Editing a nanobody against a Brevundimonas DUF6894 protein

A phenylalanine sits among the glutamates on one helix of the DUF6894 domain-containing protein from Brevundimonas, a greasy ring in charged company. That helix and the strands beside it form the target site for a 121-residue nanobody.

Target sequence: MATYDFILSGVDAEMSLEGAASTDAEAWREAILFLSEMLREKPVREGGAFSLQIIVRNEGREICRVGASAH

Starting nanobody: EVQLVESGGGLVQPGRSLTLSCAASGFPVRINSMTWYRQAPGKQRELVAFITEDFTLYADSVKGRFTISRDNAKNSIYLQMNSLRPEDTALYYCAAFVDDPDDDDPNNTYWGQGTQVTVSS

Modelled complex:
Amino acid sequence: MATYDFILSGVDAEMSLEGAASTDAEAWREAILFLSEMLREKPVREGGAFSLQIIVRNEGREICRVGASAH
Amino acid sequence: EVQLVESGGGLVQPGRSLTLSCAASGFPVRINSMTWYRQAPGKQRELVAFITEDFTLYADSVKGRFTISRDNAKNSIYLQMNSLRPEDTALYYCAAFVDDPDDDDPNNTYWGQGTQVTVSS
Repeated sequence: MATYDFILSGVDAEMSLEGAASTDAEAWREAILFLSEMLREKPVREGGAFSLQIIVRNEGREICRVGASAH
Repeated sequence: EVQLVESGGGLVQPGRSLTLSCAASGFPVRINSMTWYRQAPGKQRELVAFITEDFTLYADSVKGRFTISRDNAKNSIYLQMNSLRPEDTALYYCAAFVDDPDDDDPNNTYWGQGTQVTVSS
């Protein structure tokens, strides 16, 4: 079990969160799930452009970036 | 009707603990993602803790001090807050992402009214 950082941007101020996962692949899947729930908050619900991103890191090493946007 | 009701806030000294509760009605907490947020006057909303069926996330500012949990029998989530600091002072509230078939608004987020936590000597 390792600790991963999840850096969320595009909703409010940038937020840094921490979670646990057994592997890099599992942390990636957690980031996808978290992204999907944050999209349901609808940060730009009246037709505007938006950009939502989560960066996953383990001890400074970037594992992945996942995101969604509309232009 | 979906409702979220927070309780457990109060005035405490630094270093003490509090447990917040968020009682849910109209949906089961077991299968829904839920979040504790906090907001101090004049500041932006901060995500404190996030819980799903499979995992939890914590803000770096509270890691190791706060624990989110779920009690399916009471249909509630909790936030155990240990080693409280003055900077933890805020209105704490829970949120849930729930599909409501009677709501035409594409925004399916429900919020509680909040419970005040004040940490002061």

Every structure and binding outcome here is computed, and none is measured. Numbering runs sequentially along each chain and follows no antibody scheme.

The ring is the target's Phe34, covered at the start by the binder's Leu47, Phe50 and Leu57. Each design edits the best binder so far, called the parent.

The first design puts tyrosine in place of Phe97 and arginine in place of Asn108, both in the CDR3 loop. Phe97 rests against the target's Glu37 and Arg40, while Asn108 only grazes Arg40. Set against the parent, the variant has superior predicted binding, and both edits are kept. Tyr97 retains the old contacts, reaches target Met38 and hydrogen-bonds to Glu41, while Arg108 lies against the target's Arg45. A hydroxyl plausibly suits this acidic spot, though either edit could be responsible.

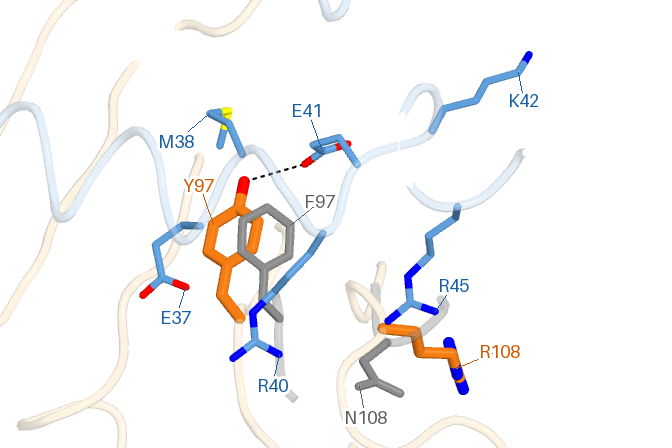
Tyr97 and Arg108 near target Glu37, Arg40, Glu41 and Arg45, with old side chains gray, new ones orange and target residues blue. The close-ups each come from a single predicted structure, whose polar contacts are dashed; some don't hold up in repeat predictions, and the text doesn't count them.

Next comes glutamine in place of Thr109, a CDR3 residue that brushes the target's Arg40, Glu41 and Arg45. The predicted change in binding is a decrease. Gln109 hydrogen-bonds to Glu41, but binder Ser33 loses its bond to target Glu37, and binder Leu47 leaves target Met15 and Leu17. The longer side chain may buy its bond by shifting the interface.

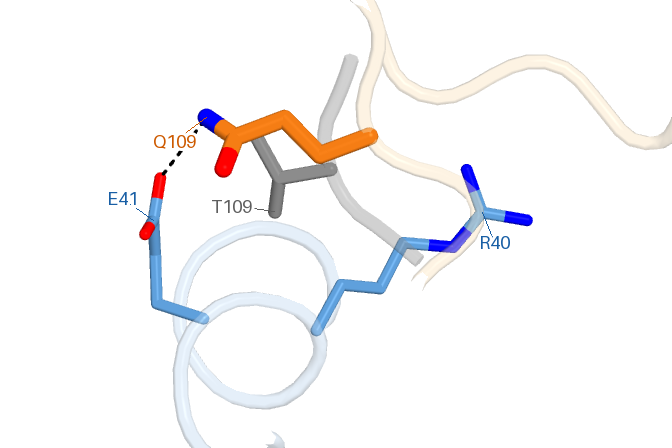
Glutamine in place of Thr109, beside target Arg40 and Glu41.

In CDR2, arginine goes in place of Leu57, which nestles against the target's Phe6, Leu17 and Phe34. By prediction, this may render the binder far less potent than the parent. No reliable bound structure emerges, but a charged group is probably costly to bury in so oily a patch.

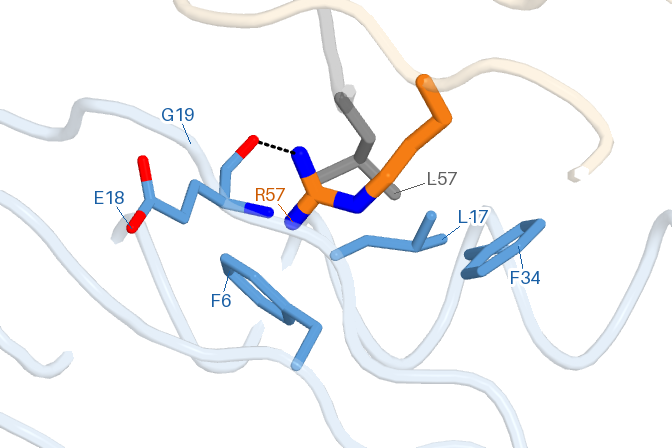
Arginine in place of Leu57, with target Phe6, Leu17 and Phe34.

Another design has arginine in place of Tyr97 and valine in place of Thr109. The tyrosine touches target Glu37, Met38, Arg40 and Glu41, while the threonine makes only glancing contact. Compared with the parent, its modelled binding is inferior. Val109 meets Glu41, and Arg97 forms a salt bridge with Glu37, but it gives up Met38 and the Glu41 hydrogen bond and sits near the positive Arg40. That trade may explain the decline, although the edits are not separated.

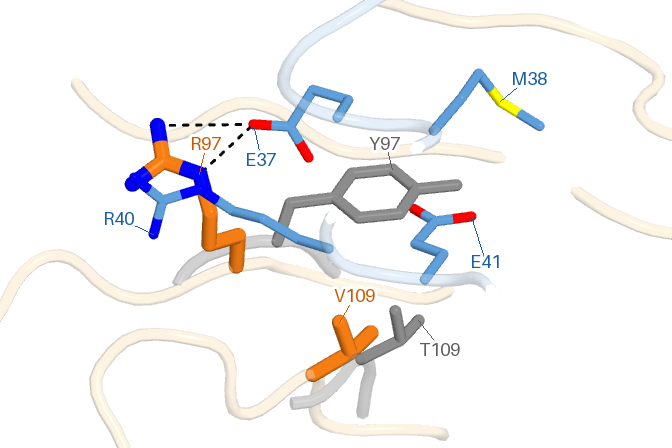
Arg97 and Val109 with target Glu37, Met38, Arg40 and Glu41.

Isoleucine in place of Phe55, a CDR2 ring lying on target Glu30, comes with phenylalanine in place of Tyr97, the hydrogen-bond partner of target Glu41. The computed change in binding is a large decrease, with no dependable pose to inspect. Since the starting design docks with Phe97, suspicion leans toward position 55, though the missing hydroxyl may contribute.

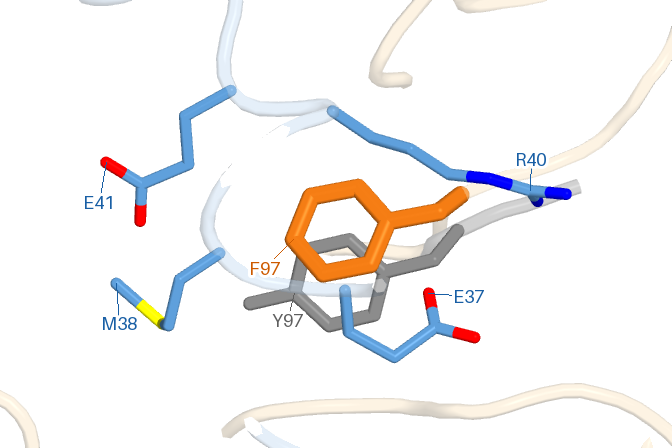
Phenylalanine in place of Tyr97, with target Glu37, Met38, Arg40 and Glu41.

The next design places isoleucine at Leu57 and valine at Ala59. The leucine contacts target Phe6, Leu17 and Phe34, and the alanine skims Ser16 and Leu17. These edits are expected to leave the binder far less potent. Both new side chains touch Leu17, and Ile57 keeps Phe34 but loses Phe6, while binder Leu47 comes away from Leu17. Side chains that branch close to the backbone may fit this patch poorly despite being hydrophobic.

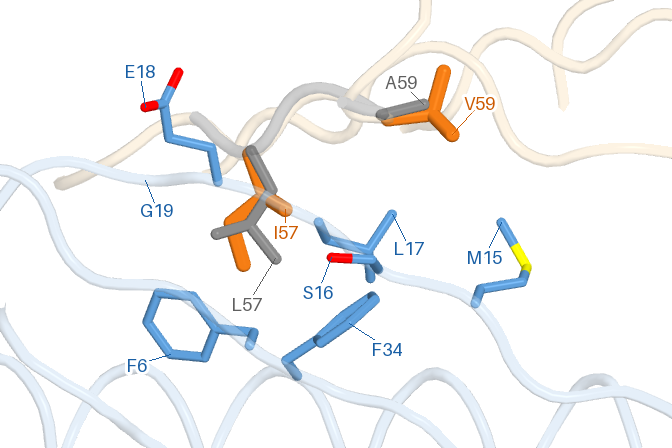
Ile57 and Val59 near target Phe6, Ser16, Leu17 and Phe34.

Isoleucine in place of Phe50 is paired with leucine in place of Phe55. In the parent, Phe50 covers target Phe34 and Glu37, and Phe55 leans on Glu30. Against that parent, predicted binding proves far inferior. The pose is too uncertain to read, but these smaller side chains may be unable to match flat rings against the helix.

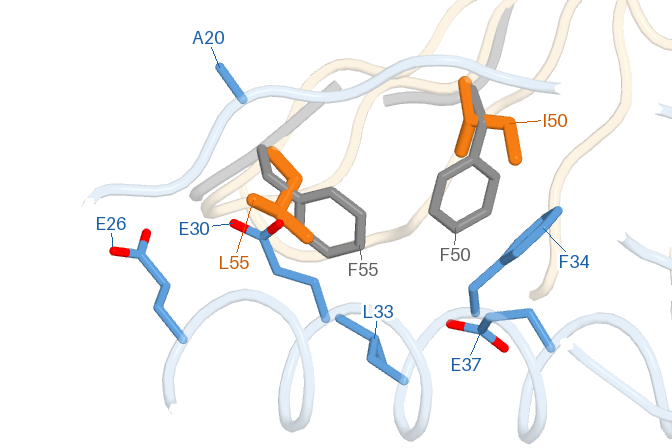
Ile50 and Leu55, laid onto the parent's pose, with target Glu30, Leu33, Phe34 and Glu37.

Tryptophan in place of Leu57 changes the residue facing target Phe6, Leu17 and Phe34. The prediction is a large decrease in binding, and no convincing complex forms. Tryptophan is largely hydrophobic, so its bulk is the likelier problem.

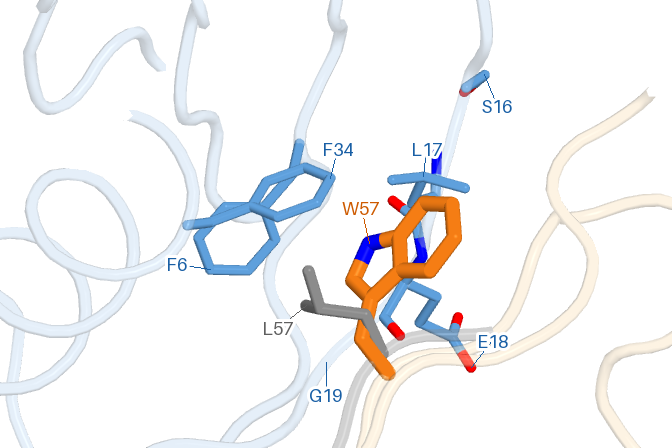
Trp57, laid onto the parent's pose, with target Phe6, Leu17 and Phe34.

Serine goes in place of Phe55, next to target Glu30, and isoleucine in place of Leu57, on the target's hydrophobic patch. Modelling suggests that the pair makes the binder far less potent. There are no trustworthy contacts to examine, and either the lost ring or the altered branching could be to blame.

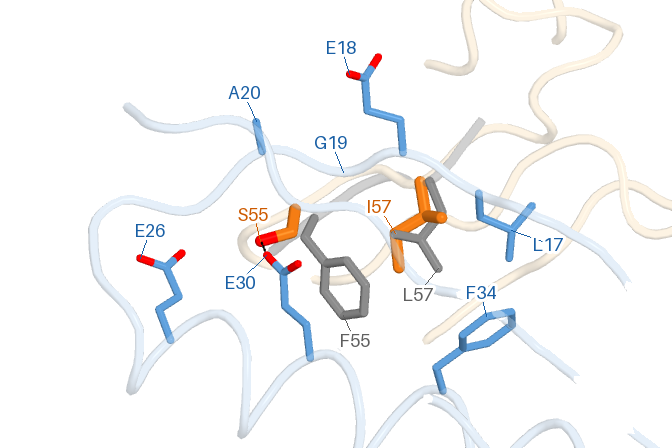
Ser55 and Ile57 with target Leu17, Glu30 and Phe34.

Also in CDR2, arginine goes in place of Thr52, which touches target Leu33. Set beside the parent, this variant shows superior computed binding and becomes the new parent. Arg52 keeps the Leu33 contact and adds a salt bridge to target Glu30. Its hydrocarbon stem probably stands in for threonine while its charged tip reaches the acid.

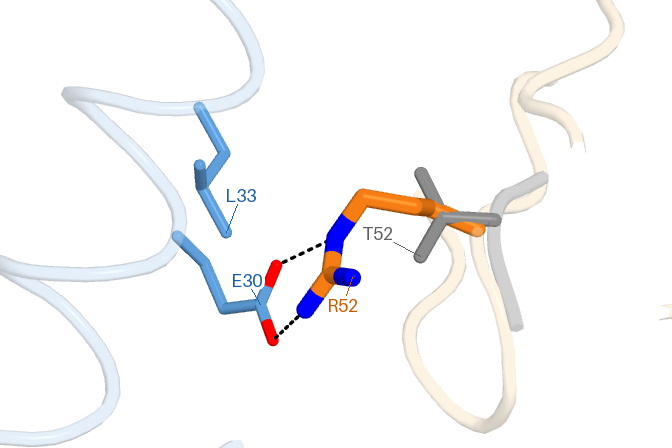
Arginine in place of Thr52, with target Glu30 and Leu33.

Back in CDR3, lysine in place of Asn107 accompanies valine in place of Thr109. Both old residues graze target Arg40, and the threonine also brushes Glu41. The predicted change in binding is an increase, and both edits carry forward. Lys107 makes no lasting target contact, whereas Val109 settles against Arg40 and Glu41. That points tentatively to the valine and suggests that Arg97 was the liability in the earlier pairing, though lysine's charge could also help near an acidic target.

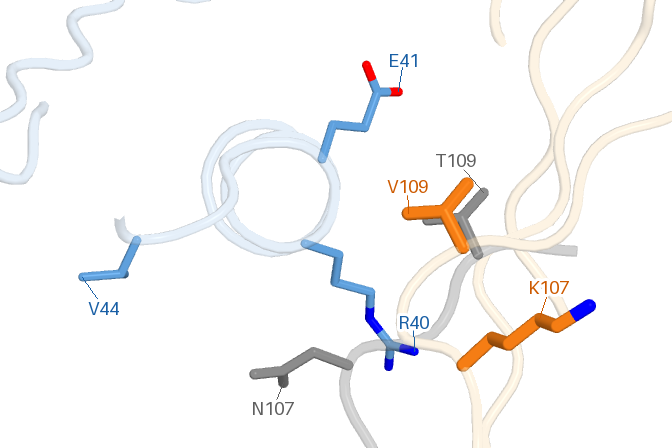
Lys107 and Val109 with target Arg40, Glu41 and Val44.

The following design has leucine in place of Phe55, which now touches target Phe6 and Glu30, and glutamate in place of Leu57, still on Phe6, Leu17 and Phe34. The edits are predicted to render the binder far less potent. No pose can be trusted, but an acid on this greasy patch probably pays a burial cost, as arginine would.

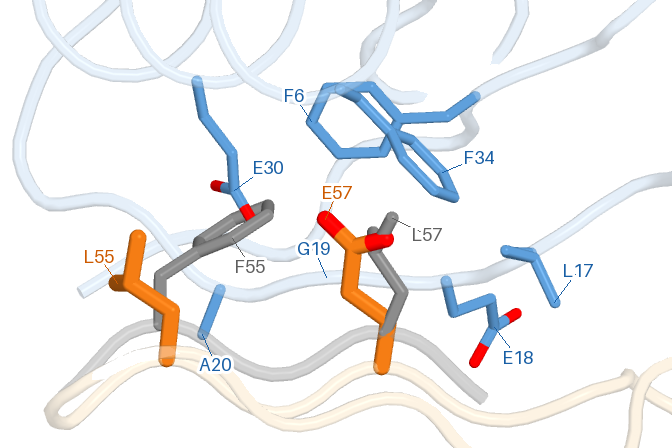
Leu55 and Glu57 with target Phe6, Leu17, Glu30 and Phe34.

Alanine goes in place of CDR1's Ser33, which hydrogen-bonds to target Glu37, and serine in place of Arg108, which now lies on target Arg40. In modelled binding, variant and parent are about the same, so the parent stays. Ala33 touches Glu37 without the bond, and Ser108 keeps the Arg40 contact and adds a backbone hydrogen bond to it. Either both positions are tolerant or small effects cancel.

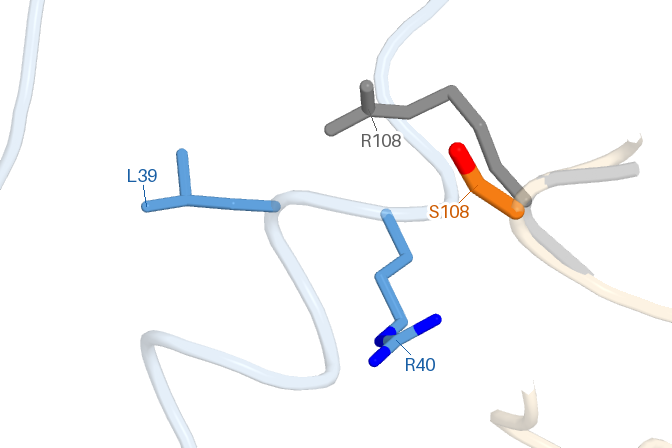
Serine in place of Arg108, with target Leu39 and Arg40.

Glutamate goes in place of both Phe50, which covers target Phe34 and Glu37, and CDR3's Asp99, which forms a salt bridge with target Arg40. Computed binding shows a large decrease. Glu50 loses the ring's packing and brings negative charge close to Glu37, while Glu99 scarcely reaches Arg40. Both changes look costly, and a new bridge from binder Arg52 to Glu37 apparently cannot compensate.

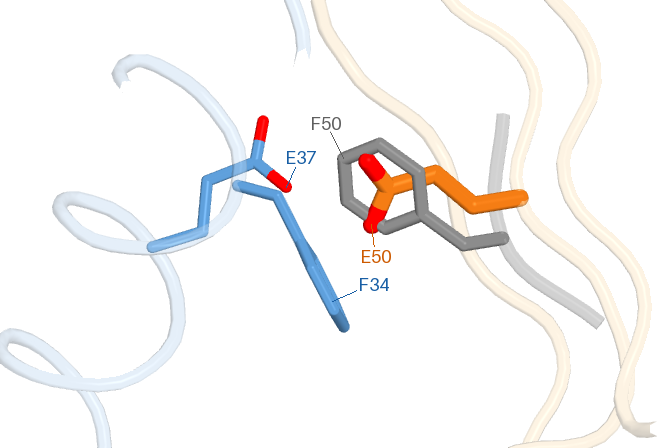
Glutamate in place of Phe50, with target Phe34 and Glu37.

Alanine in place of Ser33 returns, now with alanine in place of Arg108, altering the contacts with target Glu37 and Arg40 respectively. The prediction leaves the binder about as potent as the parent, which is retained. Ala33 still meets Glu37 and Ala108 hardly touches Arg40, but binder Val98 gains a backbone hydrogen bond to Arg40 and binder Phe50 reaches target Met38. Neither old side chain seems essential.

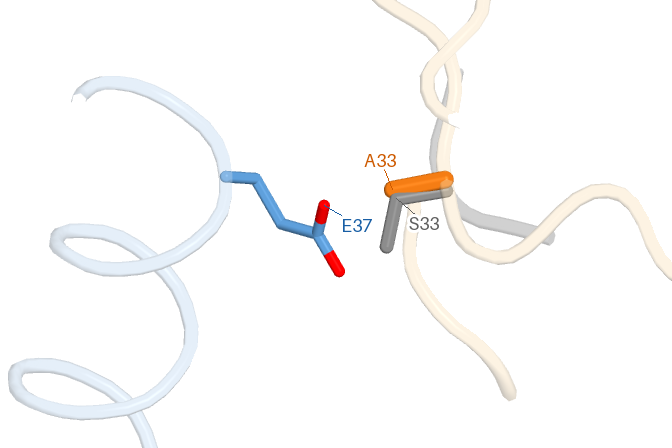
Alanine in place of Ser33, beside target Glu37.

Tyrosine in place of Phe50 comes with leucine in place of Phe55. The first ring sits on target Phe34 and Glu37, the second on Phe6 and Glu30. Against the parent, expected binding is far inferior. Tyr50 keeps its packing and hydrogen-bonds to Glu37, while Leu55 holds Glu30 but loses Phe6. The missing ring at 55 is a plausible cause, though the new hydroxyl may carry its own cost.

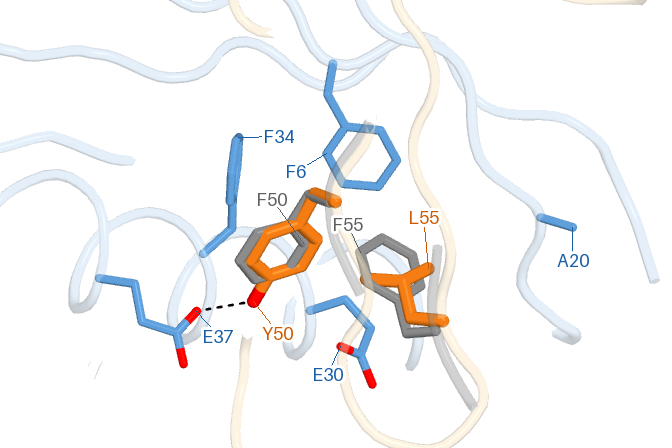
Tyr50 and Leu55 with target Phe6, Glu30, Phe34 and Glu37.

The best design overall carries Arg52, Tyr97, Lys107, Arg108 and Val109. Its interface is modelled with confidence, and its predicted binding is far better than that of the starting nanobody.

Final sequence: EVQLVESGGGLVQPGRSLTLSCAASGFPVRINSMTWYRQAPGKQRELVAFIREDFTLYADSVKGRFTISRDNAKNSIYLQMNSLRPEDTALYYCAAYVDDPDDDDPKRVYWGQGTQVTVSS

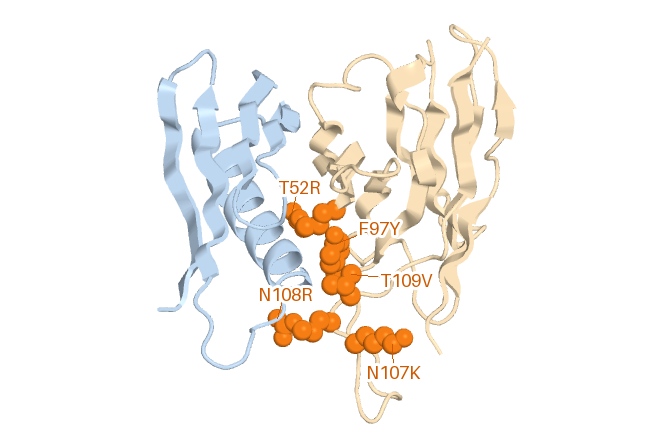
The whole final complex, with the target pale blue, the binder pale orange and side chains that differ from the start as orange spheres.

The predictions favor a closely fitted hydrophobic center, with the binder's Leu47, Phe50, Phe55 and Leu57 over the target's Phe6, Leu17 and Phe34. The evidence is firmest for leucine at 57. Every design lacking either phenylalanine also fares far worse, though always alongside another edit. Nearby, binder Tyr58 and Asp60 pair backbones with target Glu18 and Ser16, an arrangement the edits leave untested.

Along the target's helix, the predictions favor side chains that add a polar bond while keeping their packing: arginine at binder position 52 for Glu30 and, less certainly, tyrosine at 97 for Glu41. A compact valine at 109 appears to suit target Arg40 and Glu41, while binder positions 33 and 108 accept small residues. The changes to avoid are charge or extra bulk at 57, probably branching near the backbone there too, loss of the CDR2 rings, and like charges facing the target's Glu37 or Arg40.